Researcher: The target is a chemotaxis protein from Bacillota, possibly just one domain of it: MTKEDQAFLDRITAYINKKSINSDPNQRATATTSQQIDKLKPIFMKIANEDGCEISDVLVRYMDLSSQAAAEKAAREQADTVDLGSLLKM

The starting binder is a nanobody, and both chains are numbered sequentially, without antibody numbering: QVQLAESGGGLVQPGGSLRLSCSASGGFSNFLNMGWYRQAPGKQRELVASIRLSSSGGTNYADSVKGRFTISRDNVEKRVYLEMNNLKPEDTAVYYCNALAFINYYWGQGTQVTVSS

Here is the predicted structure of the unmutated complex.
């Protein structure tokens, strides 16, 4: 992930935290994707205006980069979970 | 409400096979990523396998399960499977399904897998 991609994700994450979006467990359990997108529209609009693109472009980019970040985290956890005891028994 | 439901756990002898399934209920129809984690007694929860759902795919496996376990998805529904072959006693754990749905992570309640003679 590039520095620019990470900065993009960090900015939206900071907005989520600042606005306490889905901090309530009951809202998390019942919130639809459409409702979550609506809560992020202000930051998406701000980025779209700055970049000269559509809100939908920002949404697609966010979804792709979030999925990539989760996959990279999973790959890092994979490398950290090797059982040295099992390897030494081989 | 978004709820993940695991099924397919059980007791199996070493060398045996199981197929775990994870399905989603509630208001979410689109997940970006899904995966399987496991936790044995007295150990930290660890990744077993993960898959990207919103792109061309992409899988990750813990080194200890490579070649034995396969994660796959249902192309029509957001369901994920873990096929576990050549099971070993060290695979004994509670297996949890995990999913990323837009900005939220969700966890299942877990299914027990016990590999013992």
């Amino acid at each position: 992930m590039t520095k620019e991609d990470q900065a993009f994700l960090d900015r939206i994450t900071a907005y989520i935290n600042k606005k306490s979006i889905n901090s309530d467990p009951n809202q998390r359990a019942t919130a639809t994707t459409s409702q979550q997108i609506d809560k992020l529209k202000p930051i998406f609009m701000k980025i779209a205006n700055e970049d000269g693109c559509e809100i939908s472009d920002v949404l697609v980019r966010y979804m792709d980069l979030s999925s990539q970040a989760a996959a990279e985290k999973a790959a890092r956890e994979q490398a950290d979970t090797v059982d040295l005891g099992s390897l030494l028994k081989m | 409400q978004v709820q993940l439901a695991e099924s397919g756990g059980g007791l199996v002898q070493p060398g045996g096979s199981l197929r775990l399934s994870c399905s989603a209920s509630g208001g979410f129809s689109n997940f970006l990523n899904m995966g399987w984690y496991r936790q044995a007694p007295g150990k930290q929860r660890e990744l077993v396998a993960s898959i990207r759902l919103s792109s061309s795919g992409g899988t990750n496996y813990a080194d200890s399960v490579k070649g034995r376990f396969t994660i796959s998805r249902d192309n029509v529904e957001k369901r994920v499977y873990l096929e576990m072959n050549n099971l070993k006693p060290e695979d004994t754990a509670v297996y949890y399904c995990n999913a990323l749905a837009f900005i939220n992570y969700y966890w299942g309640q877990g299914t027990q897998v016990t590999v013992s003679s």

How does it sit?

Modeller: It lies against a mostly helical surface. In CDR3, F102 nestles among target T33, Q36, I37, L40, F44, L59, Y62 and M63, with I103 beside Q36 and Y62. Binder N104 hydrogen-bonds to target N22, and Y106 to the backbone of R28. CDR1 and CDR2 meet the helix carrying target M63, D64 and S67, while framework L47 and N60 rest farther along it, on A74 and A75. All structures here are computed, so every effect on binding is a prediction rather than a measurement.

Researcher: Taking that as the template, is F28H+L32N an improvement?

Modeller: No, it's a predicted step backward. Both positions are in CDR1: F28 has no lasting target contact, while L32 rests on target M63. The candidate has no reliable placement. Losing a hydrophobic partner for M63 could explain that, but either mutation may be responsible.

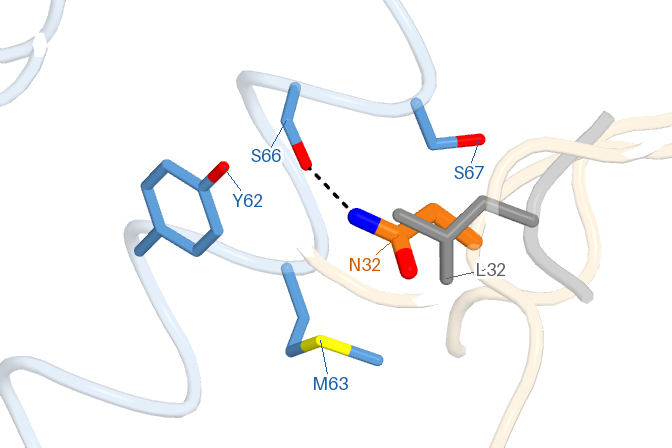
L32N near target Y62, M63, S66 and S67, with the old side chain gray, the new one orange and target residues blue. In every panel, a dashed line is a polar contact in that particular model; a bond that most other predictions lack is treated as absent in the text.

Researcher: Is N33M harmful or helpful to the complex?

Modeller: Very harmful, by prediction. N33, in CDR1, hydrogen-bonds to both the side chain and backbone of target S67. Methionine cannot reproduce those bonds, which may be why no convincing complex emerges.

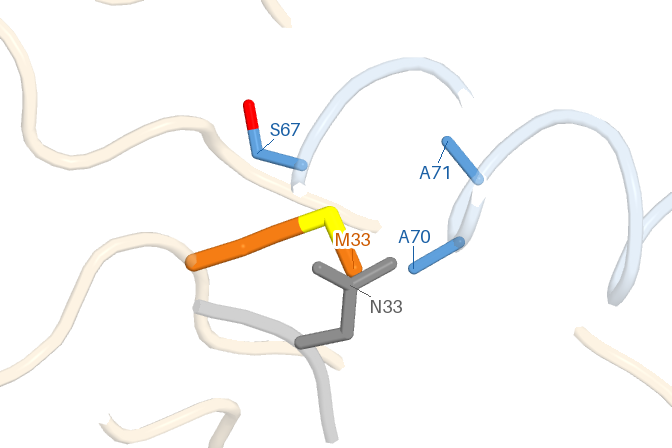
N33M beside target S67, A70 and A71.

Researcher: Were the binder to carry L100Y, how would it fare?

Modeller: Likely on par, so the template stays. In CDR3, L100 only grazes target S66 and A70, whereas tyrosine lies against them. The backbones of binder F102 and I103 gain hydrogen bonds to target Y62 and N22, respectively, but N60 leaves target A75. The added contacts bring no net predicted benefit.

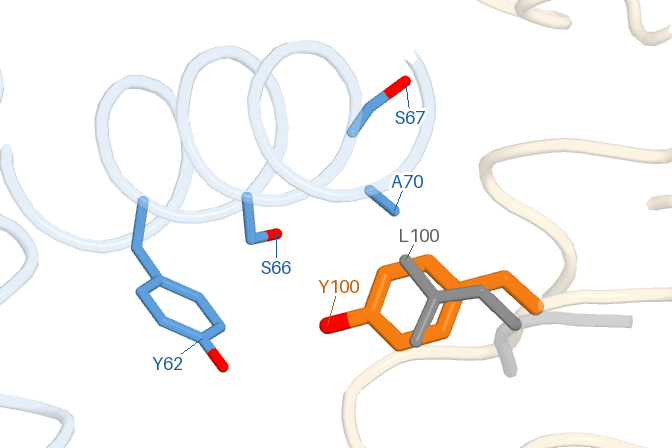
L100Y with target Y62, S66, S67 and A70.

Researcher: Does N33G improve on the template?

Modeller: No, it's predicted to be a large step backward, with no dependable binding position. Glycine removes the amide that bonds to target S67 and may also loosen the loop.

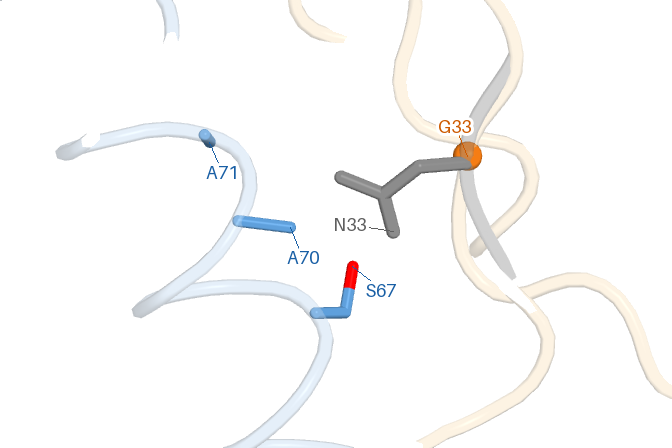
N33G, overlaid on the template's pose, near target S67, A70 and A71.

Researcher: Does N30S hurt or help?

Modeller: It's predicted to help, and this candidate becomes the template. In CDR1, asparagine just brushes target T33, while serine sits against it and forms a hydrogen bond. That closer fit may contribute in this setting.

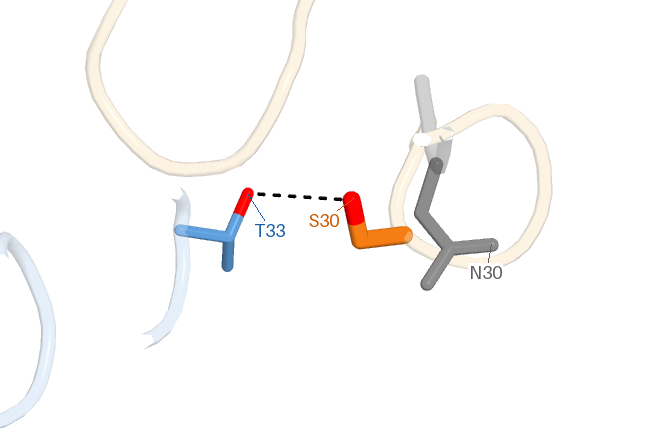
N30S next to target T33.

Researcher: How would the binder fare with L32Y?

Modeller: Likely far worse. In the current template, L32 leans on target M63 and its backbone bonds to S67. With tyrosine, the placement becomes uncertain. The larger, hydroxyl-tipped ring may not fit where leucine does.

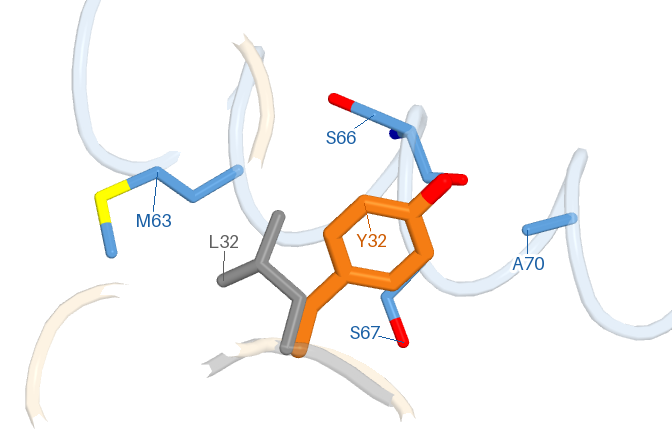
L32Y, overlaid on the template's pose, with target M63, S66, S67 and A70.

Researcher: Is Y105F an improvement?

Modeller: No, predicted binding is much worse, and no trustworthy arrangement appears. This CDR3 tyrosine hardly reaches target A70, so its contacts don't explain why losing the hydroxyl costs so much.

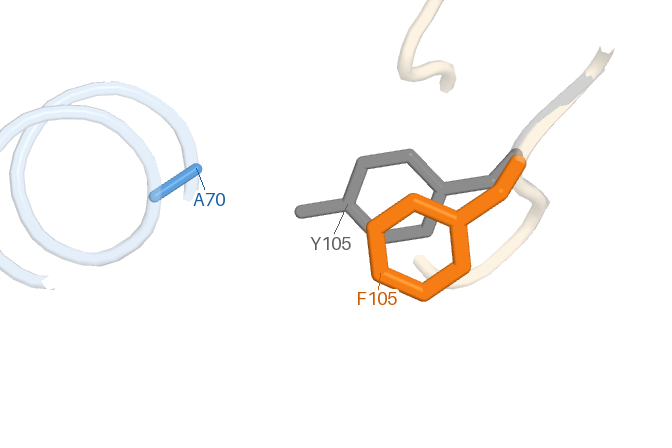
Y105F, overlaid on the template's pose, near target A70.

Researcher: Is F102Y harmful or helpful?

Modeller: Strongly harmful in the prediction, leaving no well-defined complex. F102 fills a largely hydrophobic pocket that includes target I37, L40, F44 and L59. An added hydroxyl would plausibly crowd it, or be buried without a bonding partner.

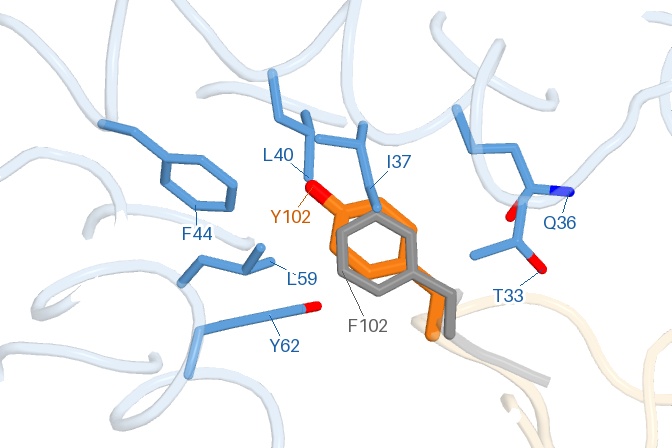
F102Y, overlaid on the template's pose, among target T33, Q36, I37, L40, F44, L59 and Y62.

Researcher: What if the binder carried R52E?

Modeller: It would likely fare far worse. R52, in CDR2, forms a salt bridge with target D64, hydrogen-bonds to its backbone and to S67, and extends past Q68 and A71. The candidate finds no reliable position, probably because glutamate is shorter and brings a negative charge toward D64.

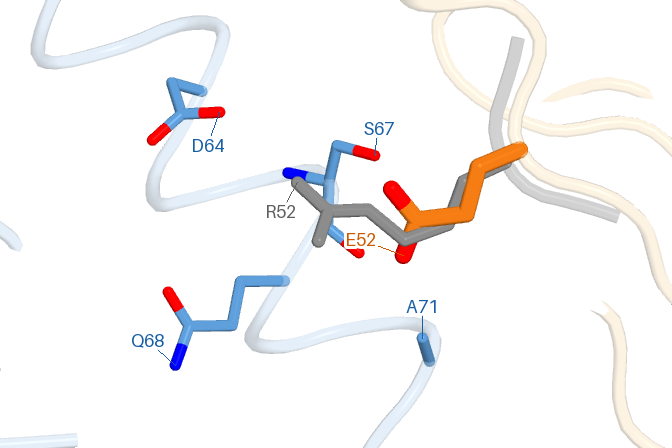
R52E, overlaid on the template's pose, with target D64, S67, Q68 and A71.

Researcher: Does S50R beat the template?

Modeller: No, it's a major predicted setback, with no credible docking. S50, in CDR2, only skims target A74. There may be too little room against that helix for a long, charged side chain.

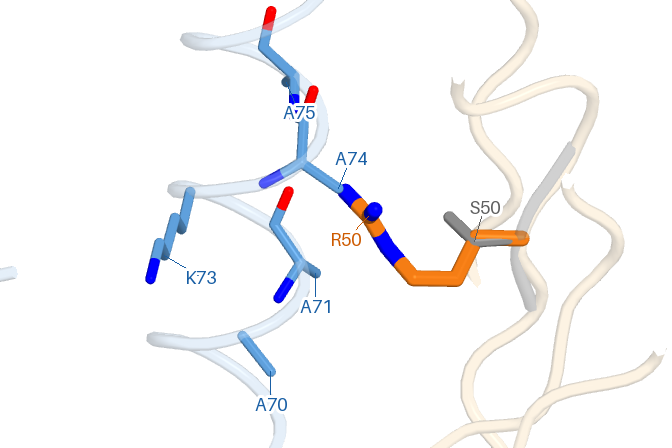
S50R, overlaid on the template's pose, near target A70, A71, K73, A74 and A75.

Researcher: Is L100V+I103T harmful or helpful?

Modeller: Very harmful, as modelled, and the placement is unresolved. In this template, L100 grazes target S66 and A70, while I103 lies against N22, Q36 and Y62 and bonds to Q36 through its backbone. A smaller, more polar threonine could weaken that CDR3 packing, but its effect can't be separated from valine's.

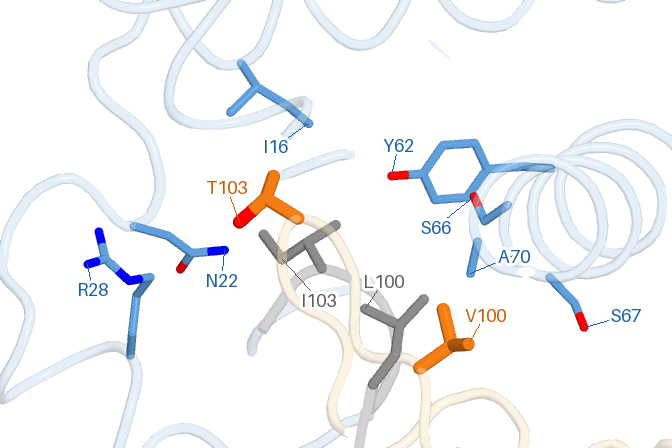
L100V+I103T with target I16, N22, R28, Y62, S66, S67 and A70.

Researcher: How would N33E fare?

Modeller: Likely far worse, with no settled binding mode. Glutamate is polar, but it is longer than asparagine, charged, and unable to donate a hydrogen bond. Polarity alone seems insufficient beside target S67.

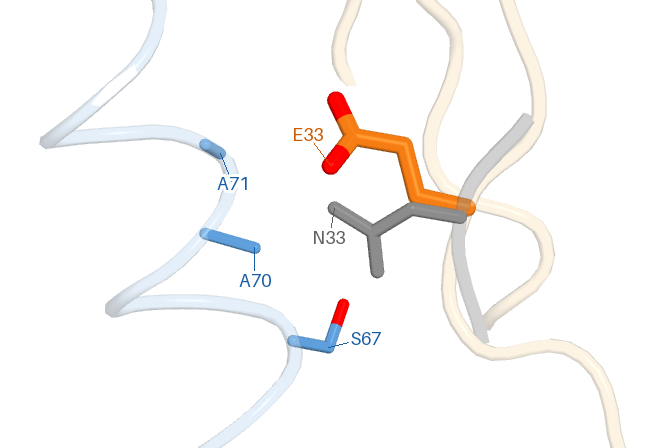
N33E, overlaid on the template's pose, near target S67, A70 and A71.

Researcher: Is N33I an improvement?

Modeller: No, it's a predicted step backward, though milder than the other mutations here. Isoleucine rests on target A70 and A71, but the bonds to S67 disappear, and binder R52 loses its bond to the backbone of target D64. Hydrophobic contact appears to compensate only partly.

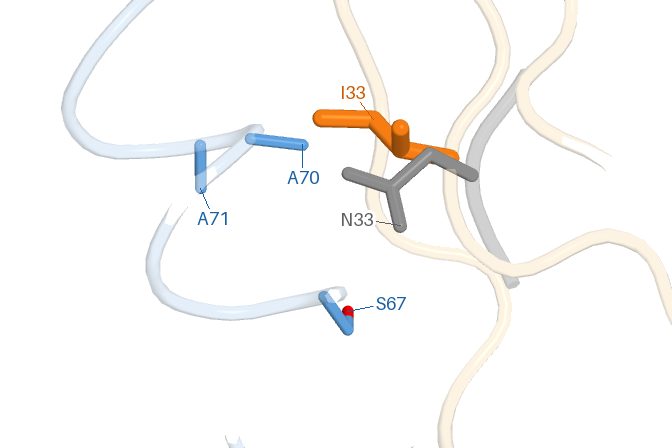
N33I beside target S67, A70 and A71.

Researcher: Does A101R+N104S harm or help?

Modeller: It's predicted to help, and both CDR3 mutations join N30S in the template. A101 grazes target Q36, and arginine extends that light contact to A31, T32 and T33. S104 keeps asparagine's bond to target N22 and contact with R28, and adds a hydrogen bond to Q36. Both plausibly suit this polar patch, but neither can be credited alone.

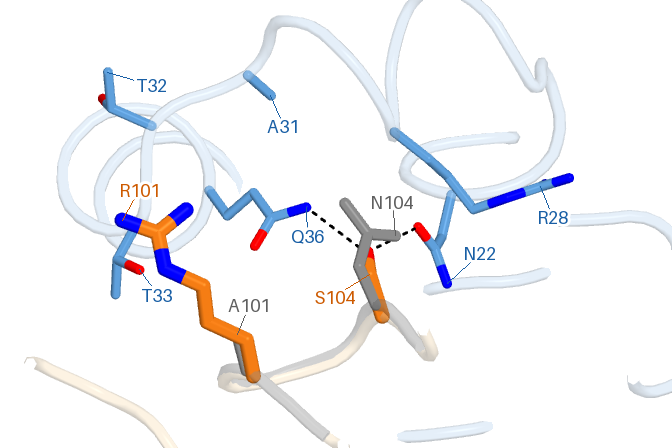
A101R+N104S with target N22, R28, A31, T32, T33 and Q36.

Researcher: Were the binder to carry S30N, how would it do?

Modeller: Likely on par, so serine stays. The restored asparagine gives up the hydrogen bond to target T33 but now rests against that residue. The bond therefore looks dispensable here, and serine's earlier advantage may depend on the surrounding sequence.

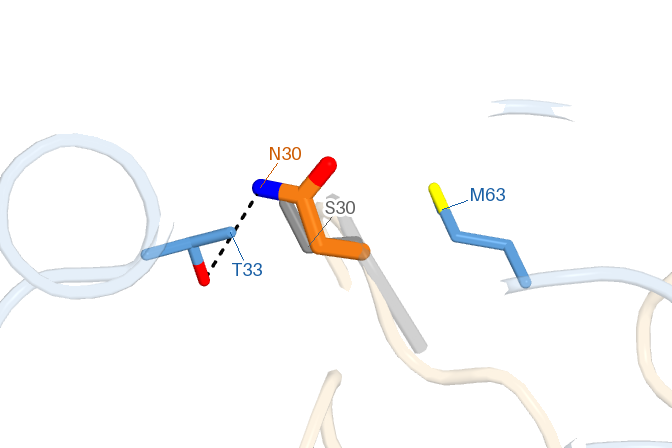
S30N near target T33 and M63.

Researcher: Is S54F an improvement?

Modeller: Yes, a predicted improvement, and it enters the template. S54, in CDR2, has no persistent target contact. Phenylalanine reaches target M63 and D64, and binder L32 gains contact with S67. Covering more of the hydrophobic methionine is a plausible reason for the gain.

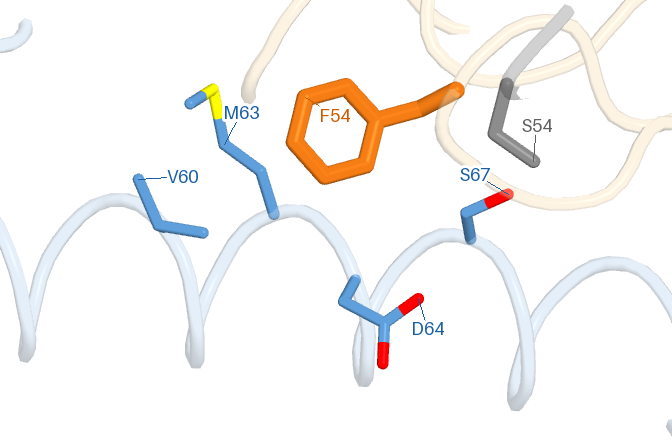
S54F with target V60, M63, D64 and S67.

Researcher: Which design is best overall?

Modeller: The one carrying N30S+S54F+A101R+N104S: QVQLAESGGGLVQPGGSLRLSCSASGGFSSFLNMGWYRQAPGKQRELVASIRLFSSGGTNYADSVKGRFTISRDNVEKRVYLEMNNLKPEDTAVYYCNALRFISYYWGQGTQVTVSS

It is predicted to bind far better than the start, although the modelled interface is only moderately certain. In it, R101 hydrogen-bonds to target T33, and framework Y61 and D63 bond to target Q78.

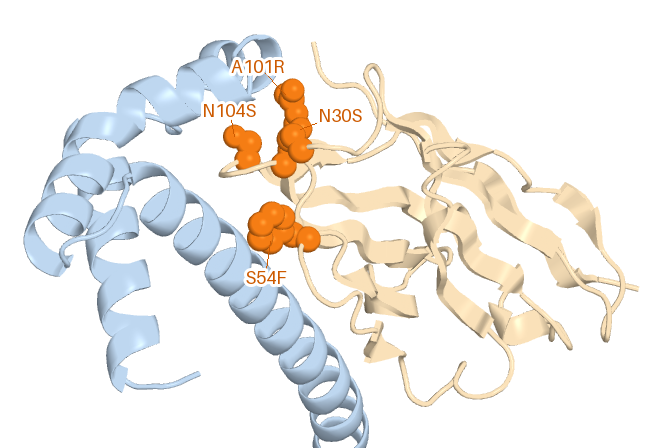
The whole final complex, with the target pale blue, the binder pale orange and side chains that differ from the start as orange spheres.

Researcher: What does this target want from a binder?

Modeller: The predictions favor phenylalanine at binder 102 for the hydrophobic pocket, asparagine at 33 for target S67, and arginine at 52 for target D64. Around these, they favor hydrophobic L32 and F54 against target M63, I103 beside target Y62, and the R101 and S104 pairing at the polar patch around T33 and Q36. Position 30 accepts serine or asparagine once that pairing is present, and 100 tolerates tyrosine in the starting design.

They argue against tyrosine at 32 or 102, reversing the charge at 52, and every replacement tried at 33. Light contact doesn't make a position free to change, either: the predictions favor keeping the small serine at 50 and the tyrosine at 105.